The target is a bacterial protein containing an endonuclease III domain, a fold known from DNA repair. The binding site spans several helices and their connecting loops, mixing asparagines and aromatic side chains with many lysines and arginines.

Target sequence: MTPHELFKRLKSHYGSQNWWPAETTYEVIVGAVLTQNTNWNNVEKAIENLKKENMLFPEKILEKSPEYLKKLIKPSGFYNAKASTLRRLTAFVYNNNIKNTPTKKIREKLIKIKGVGPETADSILLYAYKRPVFVIDAYTKRLVRRLGITDKEKYGELQHHFQSSLPEDTQLYAEFHALIVEHSKKICRKSPQCDRCFIKNDCPESFSQEN

The starting design is a helical minibinder of 94 residues: DDDDDDDDDDLEDAKELYELVKEFFSEYGVDLEDLLADDEDYAEESRALLEIMNEIQDDRRDERRNGNNMSLEELVEIYRSRFERLIERIRRRR

Predicted structure:
Amino acid sequence: MTPHELFKRLKSHYGSQNWWPAETTYEVIVGAVLTQNTNWNNVEKAIENLKKENMLFPEKILEKSPEYLKKLIKPSGFYNAKASTLRRLTAFVYNNNIKNTPTKKIREKLIKIKGVGPETADSILLYAYKRPVFVIDAYTKRLVRRLGITDKEKYGELQHHFQSSLPEDTQLYAEFHALIVEHSKKICRKSPQCDRCFIKNDCPESFSQEN
Amino acid sequence: DDDDDDDDDDLEDAKELYELVKEFFSEYGVDLEDLLADDEDYAEESRALLEIMNEIQDDRRDERRNGNNMSLEELVEIYRSRFERLIERIRRRR
Repeated sequence: MTPHELFKRLKSHYGSQNWWPAETTYEVIVGAVLTQNTNWNNVEKAIENLKKENMLFPEKILEKSPEYLKKLIKPSGFYNAKASTLRRLTAFVYNNNIKNTPTKKIREKLIKIKGVGPETADSILLYAYKRPVFVIDAYTKRLVRRLGITDKEKYGELQHHFQSSLPEDTQLYAEFHALIVEHSKKICRKSPQCDRCFIKNDCPESFSQEN
Repeated sequence: DDDDDDDDDDLEDAKELYELVKEFFSEYGVDLEDLLADDEDYAEESRALLEIMNEIQDDRRDERRNGNNMSLEELVEIYRSRFERLIERIRRRR
């Protein structure tokens, strides 16, 4: 099964996902950091705190004390690490012209920021800046392995496999990433519900579960 | 620049703590990543877990500032009973 075939089947079953729910570009960037090692409900609570205090602006994040920021983002967990990552990332965004910089160059700079890995960087590029980079998260790695789409395991190799098999389309990339997460949370969980899986007949993992 | 050293320590502590707690929960058949991501059936337990892990990180930060040598492993052990009560709540729902 190719990535493009997988996309069509997921889209047909789950429909449009409408990711990323945010009012501003900066809100997407903040959310991408806050979602590390937590769930979206906790991120929403942290975002709400930031909005209530008029902190969802680069200037405010850089101006206010780190302790004040930590208090507001506490619901997302890991708030000491996330606060320092967010301030570093905000300083980068505030001081760089991302809009007019080539995607490859900006991606390299983002990943060098401590606390920002490839997944967070690509989420920012795809969802905040509408750049055509496919996001590989833990759900994508697990689903790809179970379906046998490729035997590649490294982030960059997986990203290349998806991008070479798909039209270069930022809206498609965003929708596909969201559909993979939806399927991974509803059916193809850590303990997969293969008896309810609509793609089980094309899945090597479903044959193993029968035994 | 001196603040950068504290920030680097916070990031390394978060990584180490995550792995310690992940190993601890796996001994009881509970996947840490799945639990932290859950905002449905186990949302309350997920929130409680984050609170415990945040407390440990704050304690570790305080230990560093006071010149003490208490490790993350020792801190996790101090909080062991809270982790165990949380795990027991999760297992009762199964």

Every structure here is computed, and every verdict on binding is inferred from those structures, not measured. Each variant is built on the best design so far, the working design, and compared with it. Mutations are always in the binder.

Q: The binder's D3, in helix 1, has no steady contact with the target. Is predicted binding impaired by D3->E?

A: No, it's preserved. The longer glutamate only grazes the target's P66, probably too lightly to matter. The working design keeps D3.

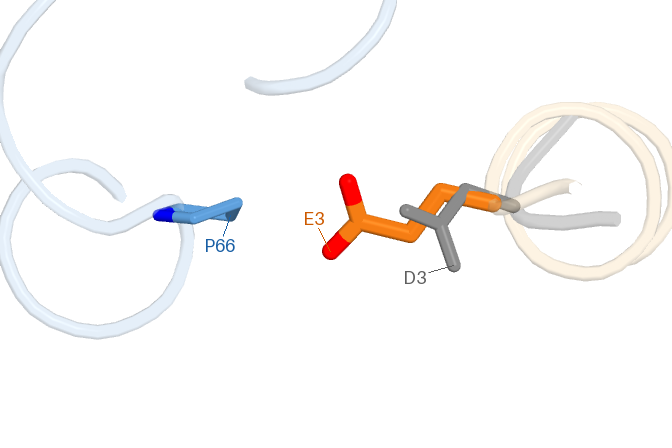
D3->E near the target's P66, with the old side chain in gray, the new one in orange and target residues in blue. Each close-up shows one of several predicted models, with close polar atoms joined by dashes; some don't hold up in repeat predictions, and the text doesn't count them.

Q: Does D7->M + D39->E + N54->D sacrifice predicted binding strength? In helix 1, D7 rests against the target's S84. Loop residue D39 touches the target's N39 and N41. In helix 3, N54 lies against the target's G77 and Y79 and hydrogen bonds to its F78 backbone.

A: No, predicted strength improves, and all three mutations enter the working design. M7 and D54 keep their predecessors' contacts. E39 adds hydrogen bonds to the target's backbone at W40 and N41, plus a salt bridge to its K185. Glutamate's extra reach is a plausible explanation, though the three changes share the credit.

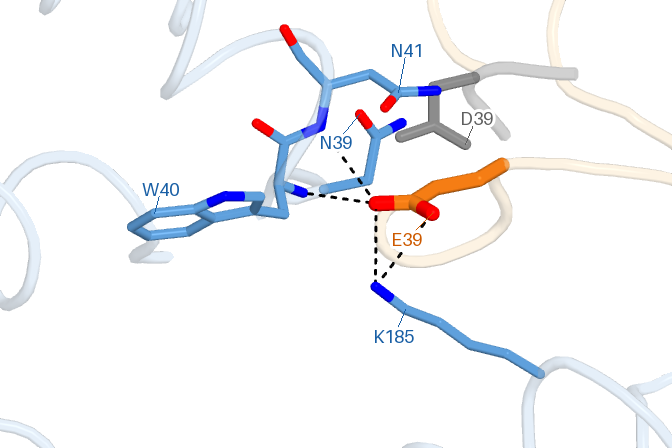
D39->E with the target's N39, W40, N41 and K185.

Q: L50, in helix 3, sits against the target's F78. Would swapping the working design for the L50->H variant improve our hit against the target?

A: No, a large setback is predicted. Histidine still touches F78, and it adds contact with the target's G77 and a hydrogen bond to its T38, while contacts shift elsewhere. A flat, polar ring probably fits beside F78 less well than greasy leucine. L50 stays.

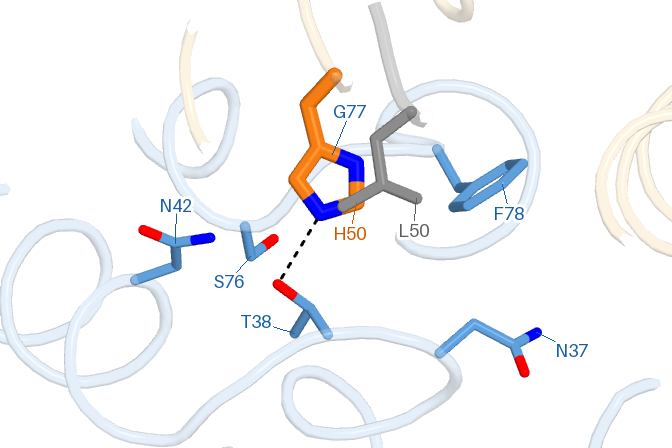
L50->H among the target's T38, G77, F78 and their neighbors.

Q: The binder's loop residue E40 forms a salt bridge with the target's R189. Would E40->G disrupt binding in the model?

A: No, predicted binding looks undisturbed. Glycine makes no steady contact, so this bridge seems dispensable, perhaps because exposed charges are already well solvated by water. With nothing gained, E40 remains.

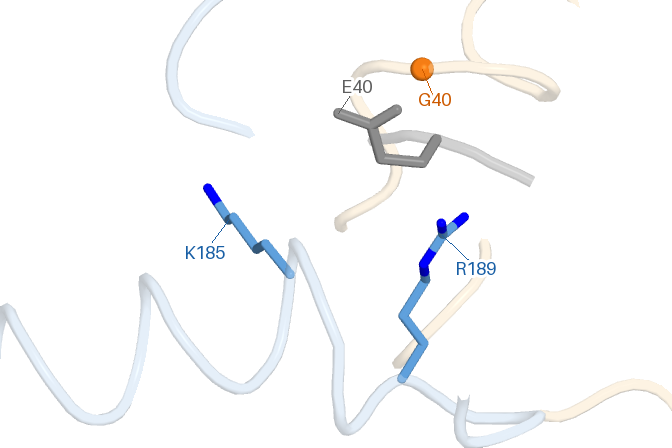
E40->G beside the target's K185 and R189.

Q: Does A37->Y + E39->F + D54->Y push predicted affinity up or down? The backbone of A37, in helix 2, hydrogen bonds to the target's Y139. E39 engages the target's N39, W40, N41 and K185, and D54 its G77, F78 and Y79.

A: Down, and a long way. The model finds no reliable placement for this binder, so its contacts can't be read. Bulky rings replacing an alanine and two acids might crowd the site and forfeit polar bonds, but no single mutation can be blamed. The variant is dropped.

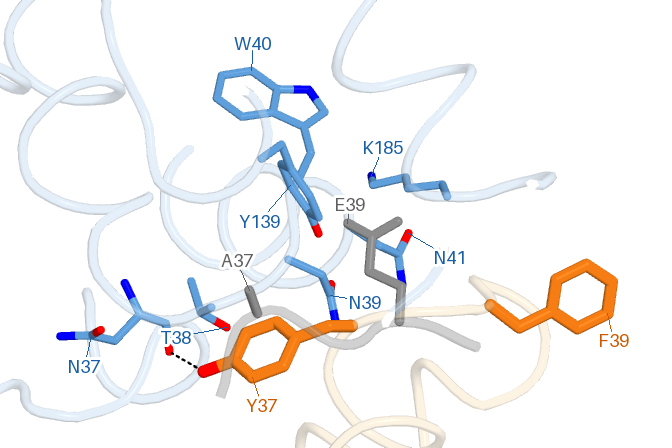
E39->F and A37->Y, with target residues including N39, N41, Y139 and K185.

Q: L11, in helix 1, nestles against the target's A81, S84 and K114. Is predicted binding impaired by L11->I?

A: Not at all; it's enhanced, and I11 joins the working design. Isoleucine touches the same target residues. Nearby, the binder's M7 gains contact with the target's R88, and the salt bridge to the target's K114 passes from the binder's D8 to E12. Branching closer to the backbone may seat this helix better, though the contacts alone don't settle it.

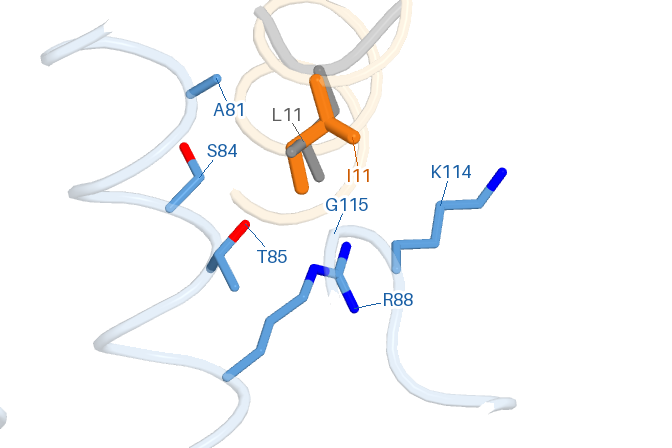
L11->I with the target's A81, S84, K114 and surrounding residues.

Q: Does E33->P + D58->N + R65->S sacrifice predicted binding strength? E33, in helix 2, touches the target's A138 and bridges to its K141, while lying near its like-charged E119. In helix 3, D58 leans on the target's Y79 and hydrogen bonds to Y79 and N80, and R65 has no steady partner.

A: Yes, predicted strength falls sharply, so none is kept. P33 trades the old contacts for a backbone hydrogen bond to the target's Y139. N58 keeps its hydrogen bonds but no longer leans on Y79, and S65 stays out of contact. The binder's D34 also loses its bridge to the target's K190. Proline may distort helix 2, though it isn't tested alone.

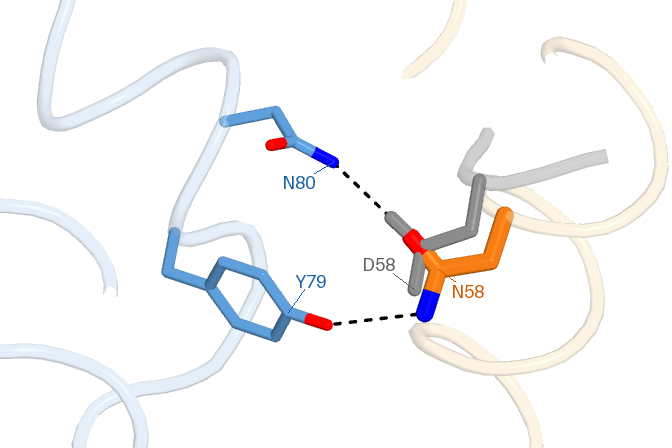
D58->N beside the target's Y79 and N80.

Q: D10, in helix 1, touches the target's N80. Would swapping the working design for the D10->N variant improve our hit?

A: No, the prediction is a lateral change. Asparagine keeps that contact and adds a hydrogen bond to the target's S84, while the binder's I11 slips off the target's A81. The charge at position 10 appears optional, but D10 stays.

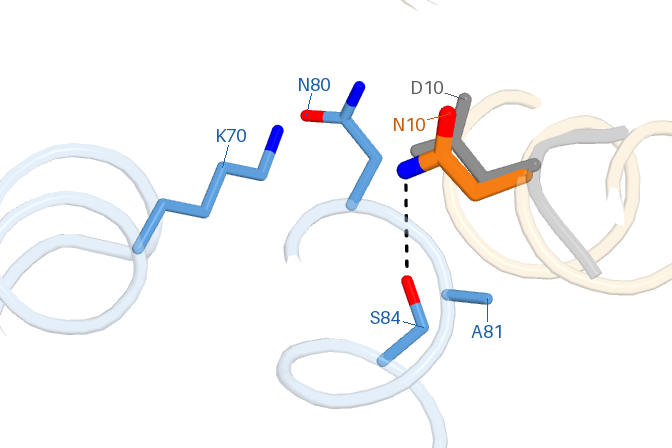
D10->N with the target's K70, N80, A81 and S84.

Q: Would Y18->F + A37->I + Q57->H disrupt modelled binding? Y18, in helix 1, touches the target's N37. A37 makes its backbone bond to the target's Y139, and Q57, in helix 3, rests on the target's F78.

A: No, binding looks undisturbed in the model. F18 adds contact with F78, I37 keeps the backbone bond and settles against the target's A138 and Y139, and H57 moves to the target's N80. Meanwhile the binder's E33 loses its contacts. Gains and losses may cancel, and the working design is unchanged.

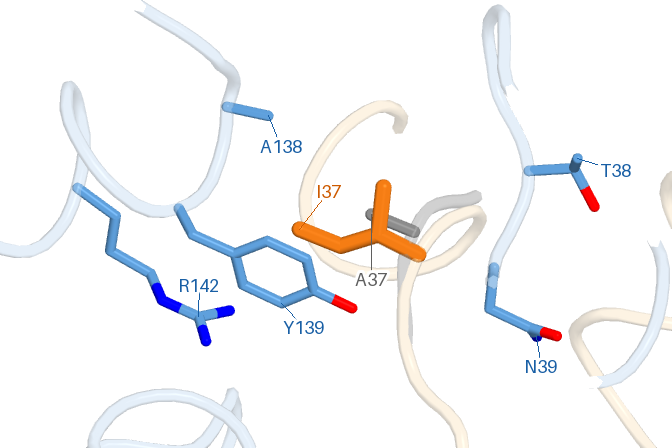
A37->I with the target's A138, Y139 and nearby residues.

Q: D4, in helix 1, only brushes the target's R88. What's your view: does D4->E push predicted affinity up or down?

A: Neither direction, it seems. Glutamate also just brushes R88, so the extra length earns no firm salt bridge. D4 is retained.

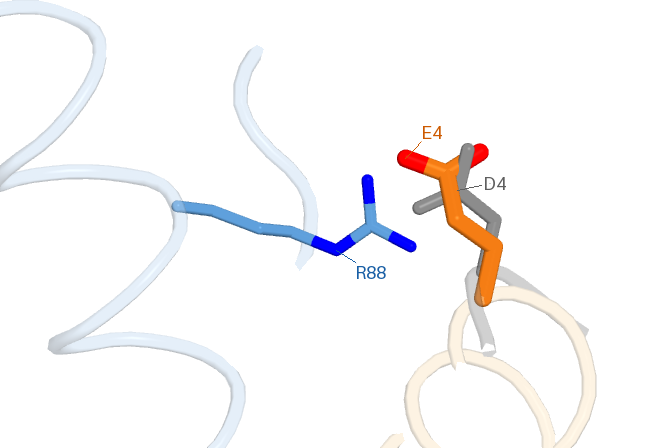
D4->E near the target's R88.

Q: With M7, I11, E39 and D54 in place, the binder's D3 still lacks a steady partner. Is predicted binding impaired by D3->E now?

A: No, it's preserved. E3 does rest against the target's P66 this time, but a contact at the fringe of the site appears to add little. D3 stays.

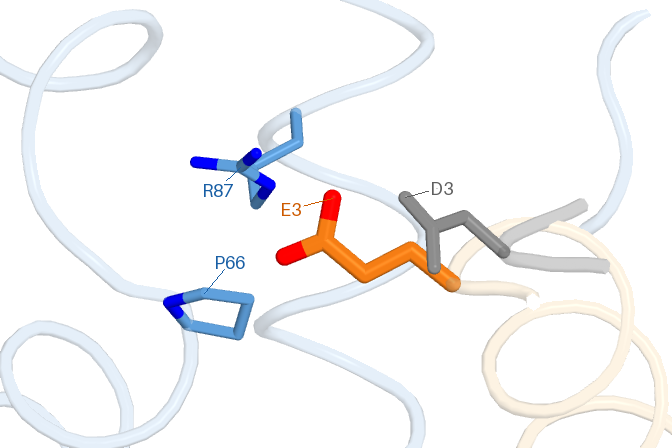
D3->E with the target's P66 and R87.

Q: Does L36->I + L50->F + Q57->E sacrifice predicted binding strength? L36, in helix 2, touches the target's N37, while L50 and Q57 both lie on its F78.

A: Yes, a great deal of predicted strength is sacrificed, and the variant is discarded. I36 shifts to the target's T38 and makes a backbone bond to its N39. E57 stays on F78, and F50 spreads across the target's T38, G77 and F78. As with histidine, a ring at position 50 may be too bulky, although the other mutations could contribute.

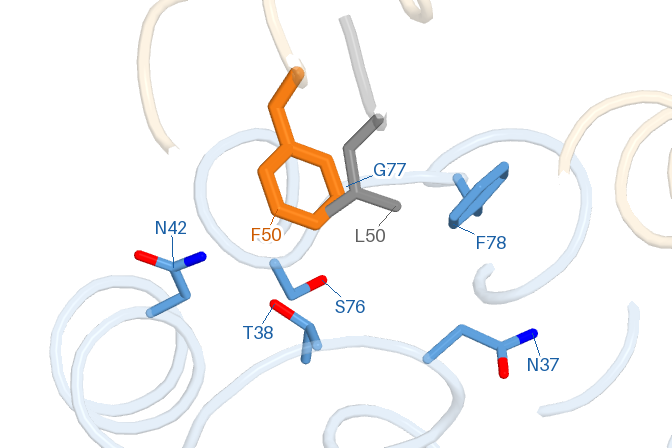
L50->F among the target's T38, G77, F78 and their neighbors.

Q: Back at the binder's D10, which touches the target's N80, would swapping the working design for the D10->E variant improve our hit?

A: No, it's predicted to be a lateral move. Glutamate keeps N80, hydrogen bonds to the target's S84 and forms a salt bridge with its K70, while the binder's M7 loses the target's R88. As with asparagine, added polar bonds here bring no net benefit, and D10 remains.

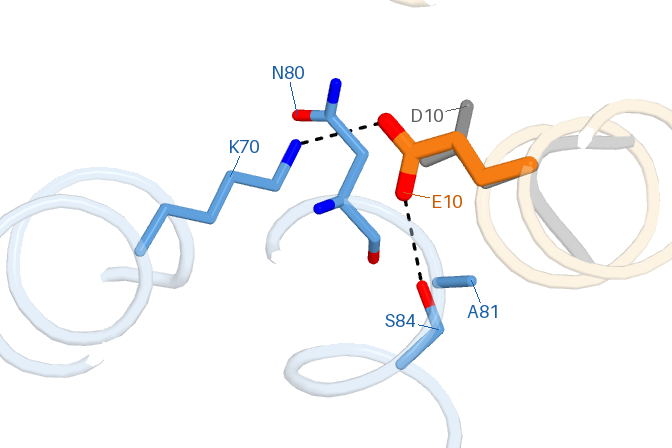
D10->E with the target's K70, N80, A81 and S84.

Q: Would D8->E + E33->D + D54->N disrupt predicted binding? D8, in helix 1, bridges to the target's R88 and touches its K114. E33 reaches the target's A138 and K141, near E119, and D54 sits along the target's G77, F78 and Y79.

A: Yes, predicted binding is badly disrupted, conservative as these mutations look. E8 adds a bridge to K114 and N54 keeps the same contacts, but the shorter D33 loses hold of the target. The binder's D34 and D38 also let go of the target's K190. A loosened helix 2 could be responsible, as could the lost charge at position 54. None is carried forward.

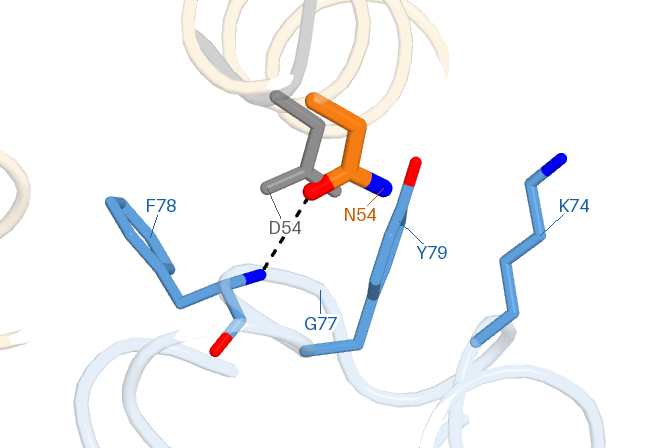
D54->N with the target's K74, G77, F78 and Y79.

Q: Does I11->V + A37->Q + D41->E push predicted affinity up or down? I11 touches the target's A81, S84 and K114, and A37's backbone bonds to the target's Y139. Loop residue D41 bridges to the target's R189 and hydrogen bonds to its S191 backbone.

A: Neither, it seems. The smaller V11 gives up S84, Q37 touches and hydrogen bonds to Y139, and E41 has no steady contact. Valine retains isoleucine's branching, which may help, and the grip on R189 again looks expendable. The working design stands.

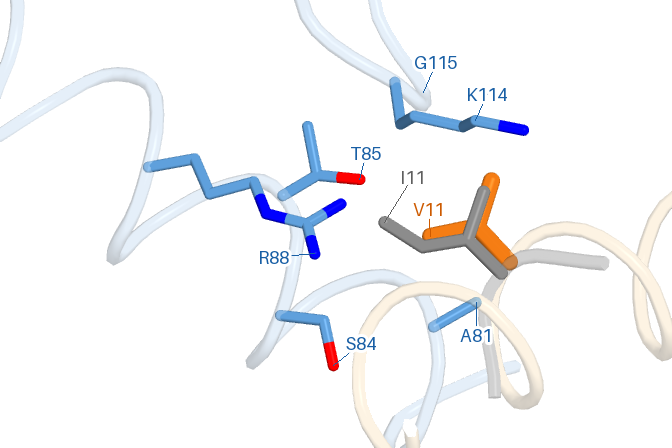
I11->V with the target's A81, S84, K114 and surrounding residues.

Q: Is predicted binding impaired by E33->R + D41->G + L50->Q? E33 meets the target's A138 and K141 near E119, D41 holds the target's R189 and S191, and L50 lies on its F78.

A: Yes, impaired, and the variant is set aside. R33 keeps only A138, and G41 has no steady contact. Q50 leaves F78, touching the target's G77 and hydrogen bonding to its T38, N42 and P75 backbone. Those bonds may be poor compensation for leucine's hydrophobic fit, though reversing the charge beside the target's K141 could also hurt.

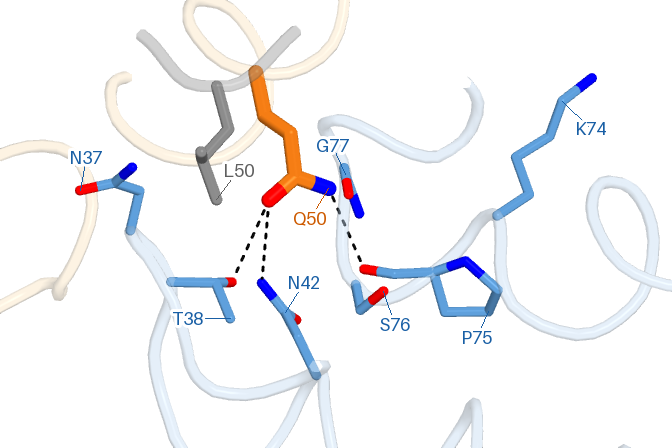
L50->Q with the target's T38, N42, P75, G77 and adjacent residues.

The best design overall carries D7->M + L11->I + D39->E + N54->D. It is predicted to bind far better than the start, with a confidently modelled interface.

Final sequence: DDDDDDMDDDIEDAKELYELVKEFFSEYGVDLEDLLADEEDYAEESRALLEIMDEIQDDRRDERRNGNNMSLEELVEIYRSRFERLIERIRRRR

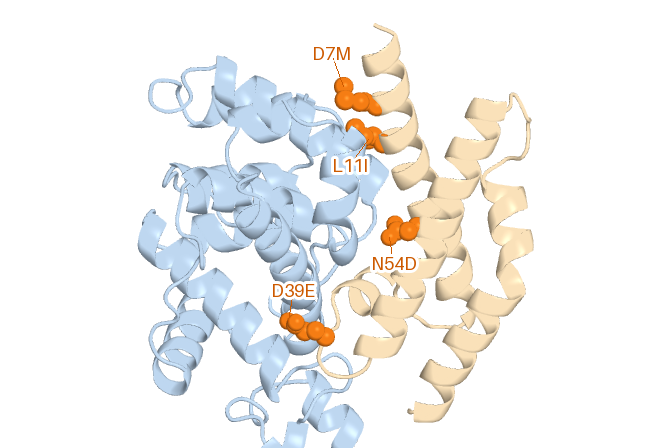
The final complex, with the target in pale blue, the binder in pale orange and side chains that differ from the start as orange spheres.

So what does this target want? The predictions favor hydrophobic side chains of the right shape at two patches. One is the target's F78, met by the binder's L50 with M53 and Q57 alongside. The other is the target's A81, S84 and K114, where isoleucine at binder position 11 outdoes leucine, with M7 nearby.

Around these, the predictions favor acids. The binder's D8 and E12 face the target's R88 and K114, its D34 faces R142 and K190, and its E39 reaches N41 and K185. The binder's D54 and D58 line the target's stretch from G77 to N80. Support for M7, E39 and D54 comes as a group.

The modelled results argue against rings or polar side chains at binder position 50, and against crowding 37, 39 and 54 with aromatics all at once. E33 is safest left alone: every variant replacing it fares worse, though each has other mutations and its contacts sometimes vanish harmlessly. Binder positions 3, 4, 10 and 40 tolerate the changes tried, and an extra hydrogen bond or salt bridge is no guarantee of better predicted binding.